# Mutating a nanobody against an IraD/Gp25-like protein

The target is an IraD/Gp25-like domain-containing protein from Betaproteobacteria.

Target sequence: MSSYTGMDAATGRAIHDDDHIRQSIARILTTPRGSRIERREFGSILPDLIDRPLNGKTRMQAMATTVMALAAWEPRIELTRVLLQTGTGAAAGALTIDIDARRRAGGQPLQFAIPLRS

Starting nanobody, numbered sequentially along the chain: EVQLVESGGGVVQPGGSLRLSCAASGFTFSDVIMYWYRQAAGIERELIASIDTDGTANYVDSVKGRFTISRDNSENTMYLQMNSLRAEDTGLYYCTATQQRPEGYGLYVKRYWGQGTLVTVSS

The two are predicted to dock like this:
Amino acid sequence: MSSYTGMDAATGRAIHDDDHIRQSIARILTTPRGSRIERREFGSILPDLIDRPLNGKTRMQAMATTVMALAAWEPRIELTRVLLQTGTGAAAGALTIDIDARRRAGGQPLQFAIPLRS
Amino acid sequence: EVQLVESGGGVVQPGGSLRLSCAASGFTFSDVIMYWYRQAAGIERELIASIDTDGTANYVDSVKGRFTISRDNSENTMYLQMNSLRAEDTGLYYCTATQQRPEGYGLYVKRYWGQGTLVTVSS
Repeated sequence: MSSYTGMDAATGRAIHDDDHIRQSIARILTTPRGSRIERREFGSILPDLIDRPLNGKTRMQAMATTVMALAAWEPRIELTRVLLQTGTGAAAGALTIDIDARRRAGGQPLQFAIPLRS
Repeated sequence: EVQLVESGGGVVQPGGSLRLSCAASGFTFSDVIMYWYRQAAGIERELIASIDTDGTANYVDSVKGRFTISRDNSENTMYLQMNSLRAEDTGLYYCTATQQRPEGYGLYVKRYWGQGTLVTVSS
């Protein structure tokens, strides 16, 4: 069994297992590599990639970077698909990364939508 | 069929050395990034090292200077040379490979794990 009761990261670190995985994914993807003194390899280059306008090549690079970072730092899931979503209309300029995965223990399918830029 | 088989684990005294191997088959080895993970009893698996397709290696701080990851593309094998072993290095060591395939507007991903090889560092 891999569940526990808790609070979200905004108020504490005790959260339900799926919420803990979601917060871990968000932290991995939004923490620039080299920004943690105690663990400088942690994080991803994704913040650097999305700091500028995206084109077709850099959109694919952002998705590949997401796969690499989560494969390295979130071992509780097995990724199956990653898709970068861009906002339209009033949400133009927003970026969200959609993640399809399976829980490694038990194979339960999981889906996350992680905001990267609003 | 993709297979990853670790070997080379065993029992060693503190300060000793071991060399782990990960034999891979069923995919183009030179095209994927490979990783070593370890798992101590009661702890989640942790990344310890990775090696990119160009041979660029990365390590977590706890193993830097003691462990060396390498790959031999002609033998479809990844290695982990472990020197100056400590009791905290005890655990089950896994190799993994992650494949990516562009499809439509997204990336499809498949990750493969080996069965693990046990390393015990004890006096």

All structures and binding outcomes here are computed rather than measured.

Design 1. Y35M with L107Y is expected to be a far weaker binder than the starting nanobody. Originally, Y35 in CDR1 only grazes the target, while L107 in CDR3 rests against the target's helical M60, M63 and A64 and shares a backbone hydrogen bond with its V82. The mutant has no reliable pose, perhaps because tyrosine is too bulky there.

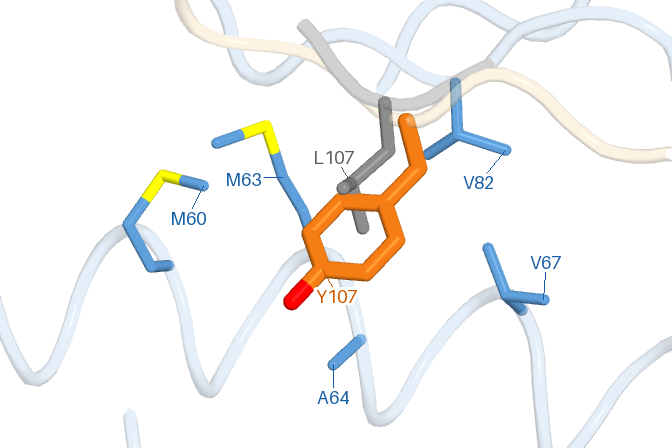
L107Y, with the old side chain gray, the new one orange, and target residues including M60, M63 and A64 blue. These views use one predicted model apiece and draw its polar contacts as dashes; the description keeps to bonds found in a majority of the models.

Design 2. Y35F with L107E greatly underperforms the start in silico. No convincing complex emerges. Phenylalanine removes only a hydroxyl, so the likelier culprit is glutamate's charge on a greasy patch.

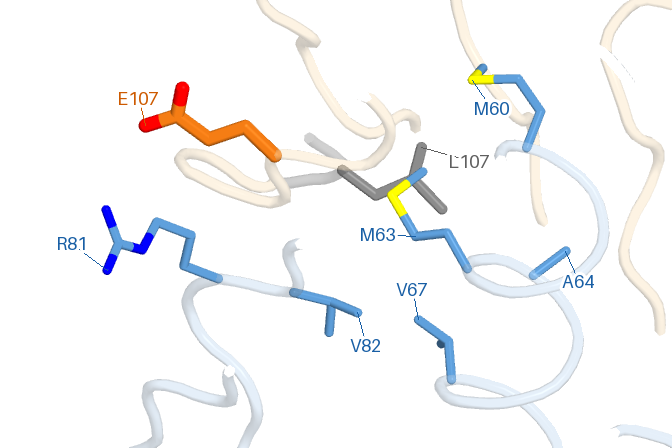
L107E beside target M60, M63 and A64.

Design 3. With N58R and Y105E, predicted binding is improved, and both mutations carry forward. Two glancing contacts become salt bridges: R58 in CDR2 pairs with target E41, and E105 in CDR3 with target R59. Complementary charges plausibly help, even though R58 also lies near the target's positive R33.

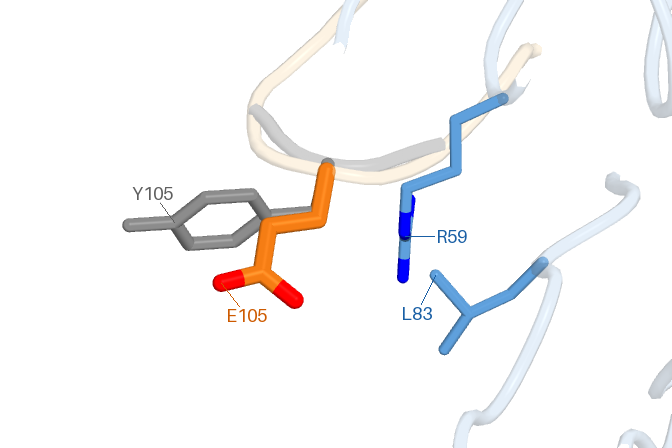
Y105E with target R59 and L83.

Design 4. E105D with R111S is expected to reduce affinity sharply against the best design so far. The shorter aspartate loses the salt bridge to target R59. In CDR3, serine gives up arginine's hydrogen bond to the target's A71 backbone and its packing against A71 and E78. Either loss could matter.

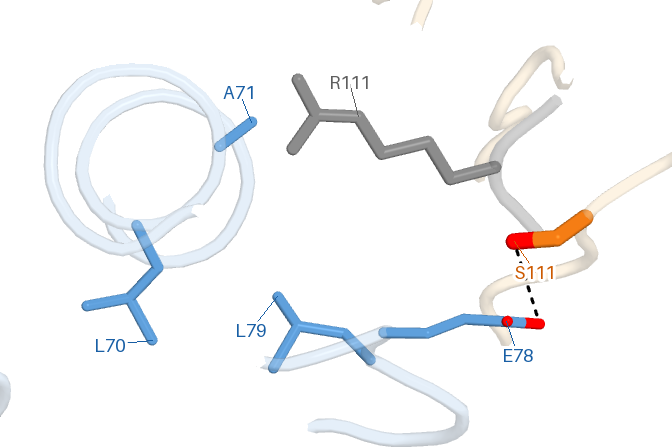
R111S near target A71, E78 and L79.

Design 5. V109S with R111M underperforms by a wide margin in silico. In CDR3, serine keeps valine's backbone hydrogen bond to target T80 but stops packing against that residue and neighbouring L79, probably leaving nonpolar surface poorly covered. Methionine still touches target A71 but cannot donate arginine's hydrogen bond.

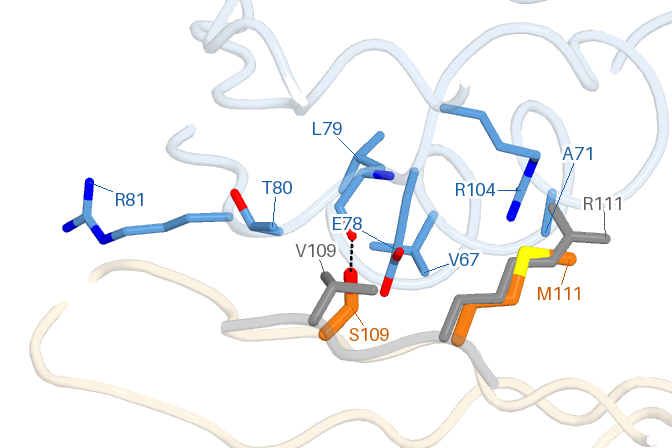
V109S and R111M among target V67, A71, L79 and T80.

Design 6. Predicted binding is greatly reduced by P102L with L107W. Beforehand, P102 in CDR3 leans on target M60, and L107 on target M63 and A64. The mutant cannot be placed confidently. Both replacements are hydrophobic, which suggests that size or loop shape matters too.

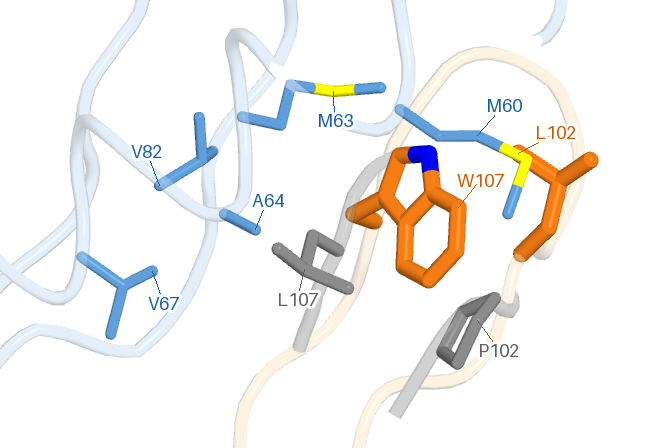
P102L and L107W by target M60, M63 and A64.

Design 7. I33W with K110Y is expected to be a weaker binder. Tryptophan in CDR1 meets target M68, as isoleucine already does, so its bulk finds no new partner. In CDR3, tyrosine loses lysine's faint touch on target L79, and neighbouring R111 stops packing against target E78.

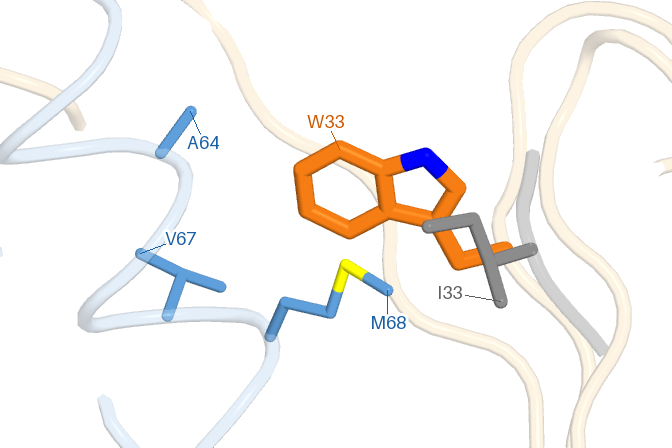
I33W near target A64, V67 and M68.

Design 8. Q100M with Y108N outperforms the best design so far in silico, and both CDR3 mutations are kept. Methionine covers target A64 and V67 as glutamine did, probably suiting their nonpolar side chains better. Asparagine trades tyrosine's packing against target R81 for a hydrogen bond, and binder E103 gains a backbone hydrogen bond to that same arginine.

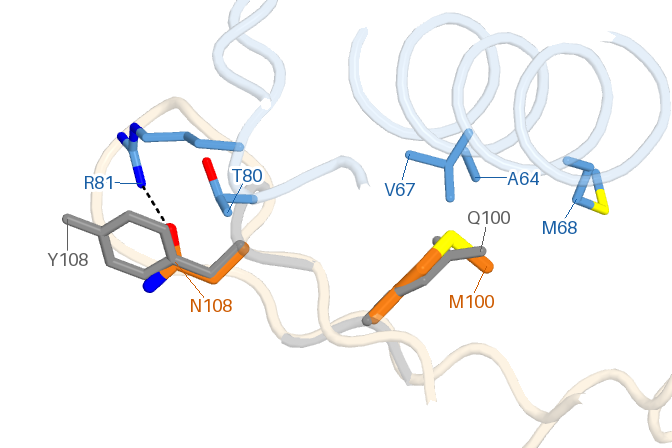
Q100M and Y108N with target A64, V67 and R81.

Design 9. Y59F and G106Q leave predicted binding essentially unchanged, and neither is kept. Either ring at CDR2 position 59 only brushes target E41. In CDR3, glutamine turns glycine's light contacts into packing on target R81 and L83, with a hydrogen bond to R81. However, binder E103 and N108 lose their bonds to that arginine, possibly cancelling the gain.

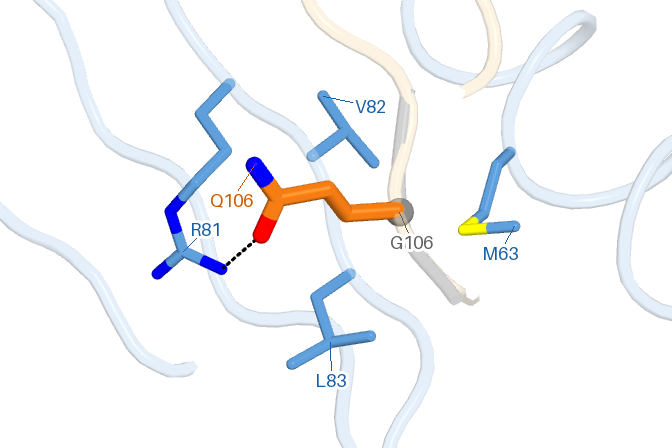
G106Q beside target R81 and L83.

Design 10. Y35K with D52R is expected to reduce affinity. In the best design so far, Y35 lies against target A71 and A72. Lysine swaps that packing for a hydrogen bond to the A71 backbone, while binder R111 loses its own. Position 52 in CDR2 hardly reaches target M68 either way, so the missing ring may be the larger cost.

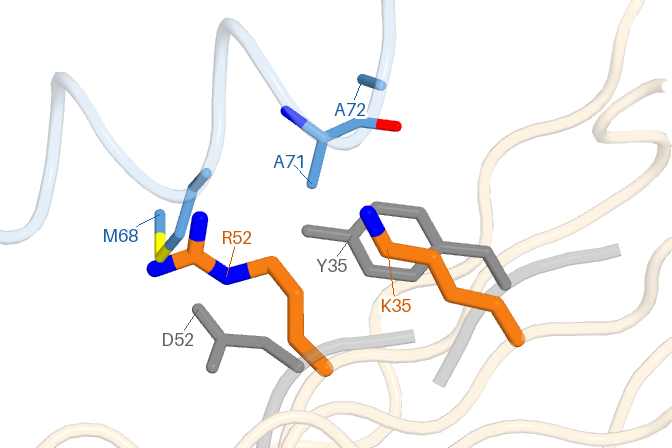
Y35K and D52R near target M68, A71 and A72.

Design 11. G106W with L107R is expected to be a much weaker binder. No trustworthy pose remains. Arginine brings charge to leucine's nonpolar site at target M63, A64 and V82, and tryptophan in place of glycine may crowd the loop.

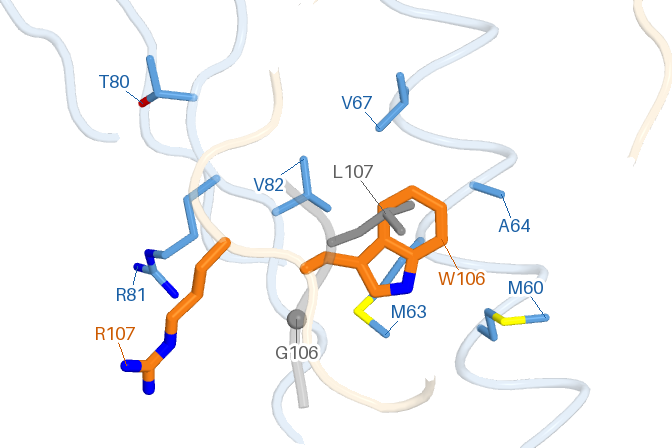
G106W and L107R among target M63, A64, R81 and V82.

Design 12. With E105Y and G106A, predicted binding is about the same, so neither carries forward. Tyrosine forfeits the salt bridge to target R59, while alanine adds packing against target R81 and L83. The effects may offset each other, or both may be small.

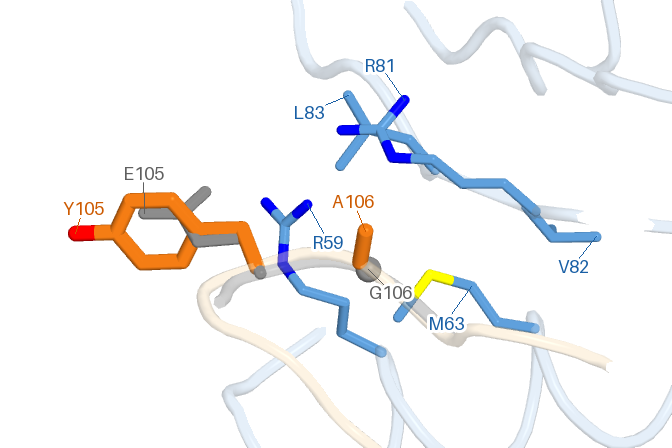
E105Y and G106A with target R59, R81 and L83.

Design 13. T98V with R111H is expected to enhance affinity, and this becomes the best design so far. Histidine still touches target A71, but hydrogen-bonds to the target's L79 backbone instead and packs against E78 and L79. Binder Y35 gains a hydrogen bond to the backbone of target M68. Valine in CDR3, like threonine, only skims target V67 and A71, so any contribution from it may be indirect.

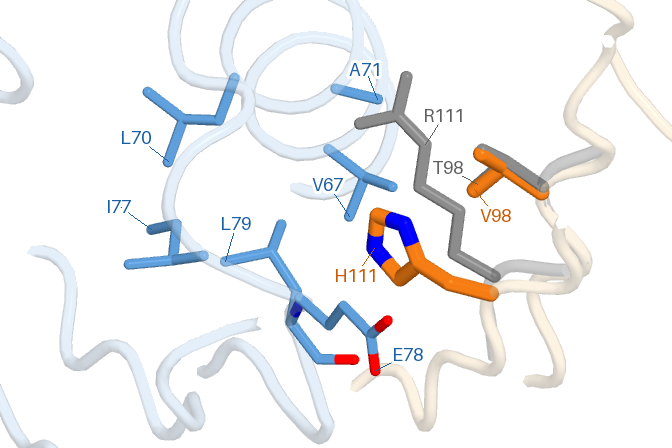
T98V and R111H near target V67, A71, E78 and L79.

Design 14. M34L with H111R performs about equally in silico and is not kept. Position 34 in CDR1 makes no lasting target contact either way. Arginine trades histidine's bond to target L79 for one to the target's A71 backbone. The tie cautions against crediting histidine alone for the previous gain.

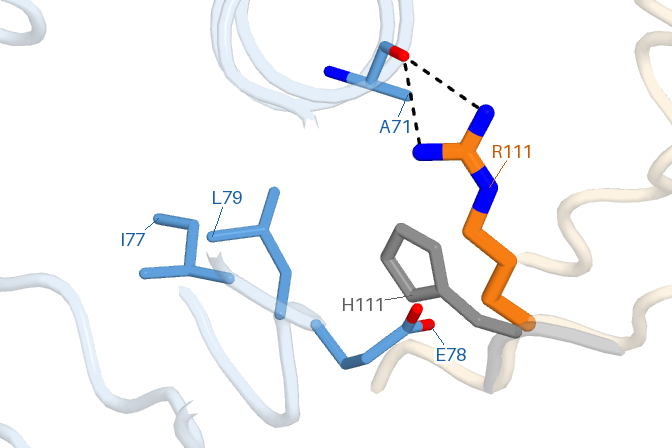
H111R beside target A71, E78 and L79.

Design 15. L107W with V109E is expected to reduce affinity severely. The original side chains cover a largely nonpolar stretch including target M63, V67 and L79, and the mutant has no dependable pose. Excess bulk and a buried charge are both plausible causes.

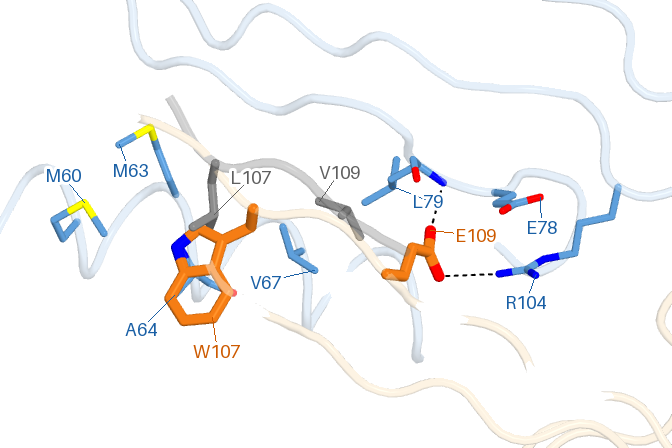
L107W and V109E along target M63, V67 and L79.

Design 16. G106D with H111Y underperforms in silico. Tyrosine keeps histidine's bond to target L79 and reaches target V67, M68 and R104, but the pose shifts, and binder I33 and Y35 lose their contacts with M68. Aspartate packs on target L83, which glycine only grazed, yet sits near the target's negative D100. Repulsion or displacement may outweigh the new contacts.

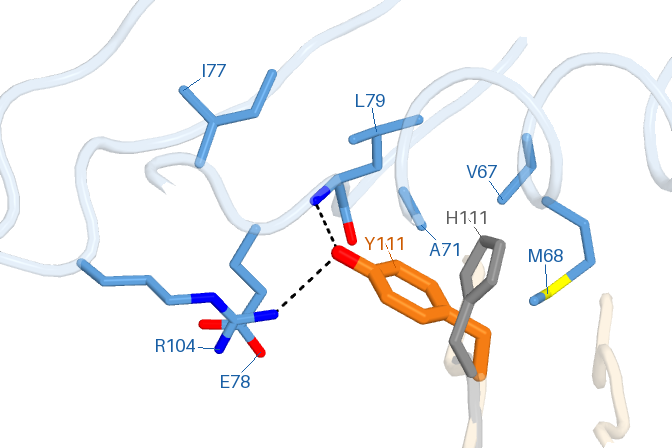
H111Y with target V67, M68, L79 and R104, the old binder overlaid on the new pose.

Design 17. With G106T and V109Q, predicted binding is greatly reduced. The complex is too uncertain to reveal new contacts. Glutamine may be too long and polar for valine's place against target V67 and L79, and threonine may restrict the loop where glycine allowed freedom.

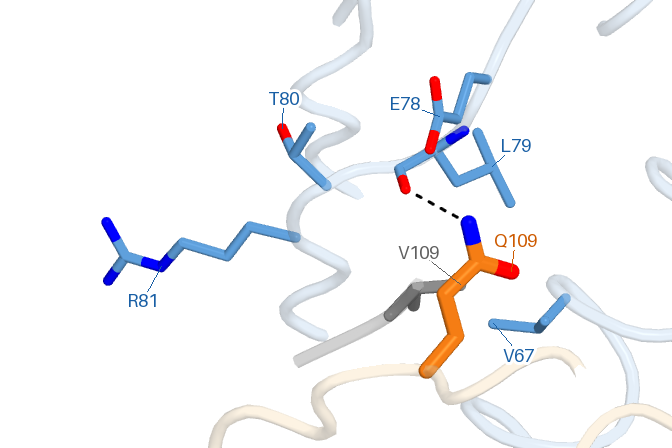
V109Q near target V67, L79 and T80.

The best overall is design 13, carrying N58R, T98V, Q100M, Y105E, Y108N and R111H. It has a confidently modelled interface and is expected to be a far stronger binder than the start.

Final sequence: EVQLVESGGGVVQPGGSLRLSCAASGFTFSDVIMYWYRQAAGIERELIASIDTDGTARYVDSVKGRFTISRDNSENTMYLQMNSLRAEDTGLYYCTAVQMRPEGEGLNVKHYWGQGTLVTVSS

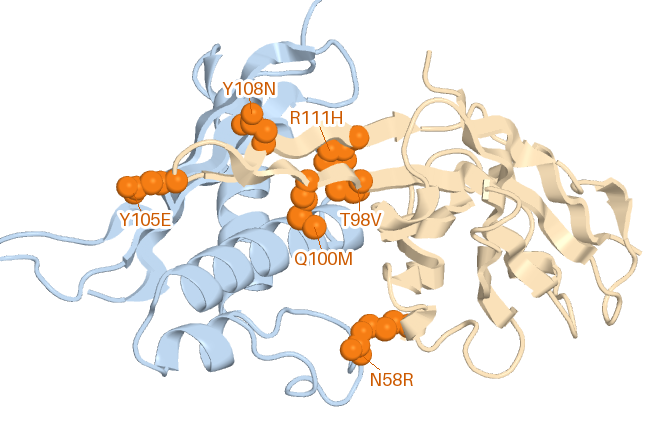
The final complex, with the target pale blue, the binder pale orange and side chains that differ from the start as orange spheres.

The predictions favor a CDR3 that covers the target's nonpolar helix face while pairing backbones with the adjacent strand at target T80 and V82. Binder L107 and V109 do both jobs and appear to need modestly sized aliphatic side chains. Every design replacing either fares far worse, although each also carries a second mutation. Binder I33, M100 and P102 extend the nonpolar cover, and Y35 lays a ring over target A71 and A72.

Around this core, the favored designs offer polar partners: binder R58 for target E41, binder E105 for target R59, and binder N108 for target R81. Binder position 111 suits histidine or arginine, which both pack and hydrogen-bond to the target backbone, while 106 tolerates glycine, alanine or glutamine. The predictions argue against aromatic or charged residues at 107, polar ones at 109, and extra contacts that come at the expense of the existing fit.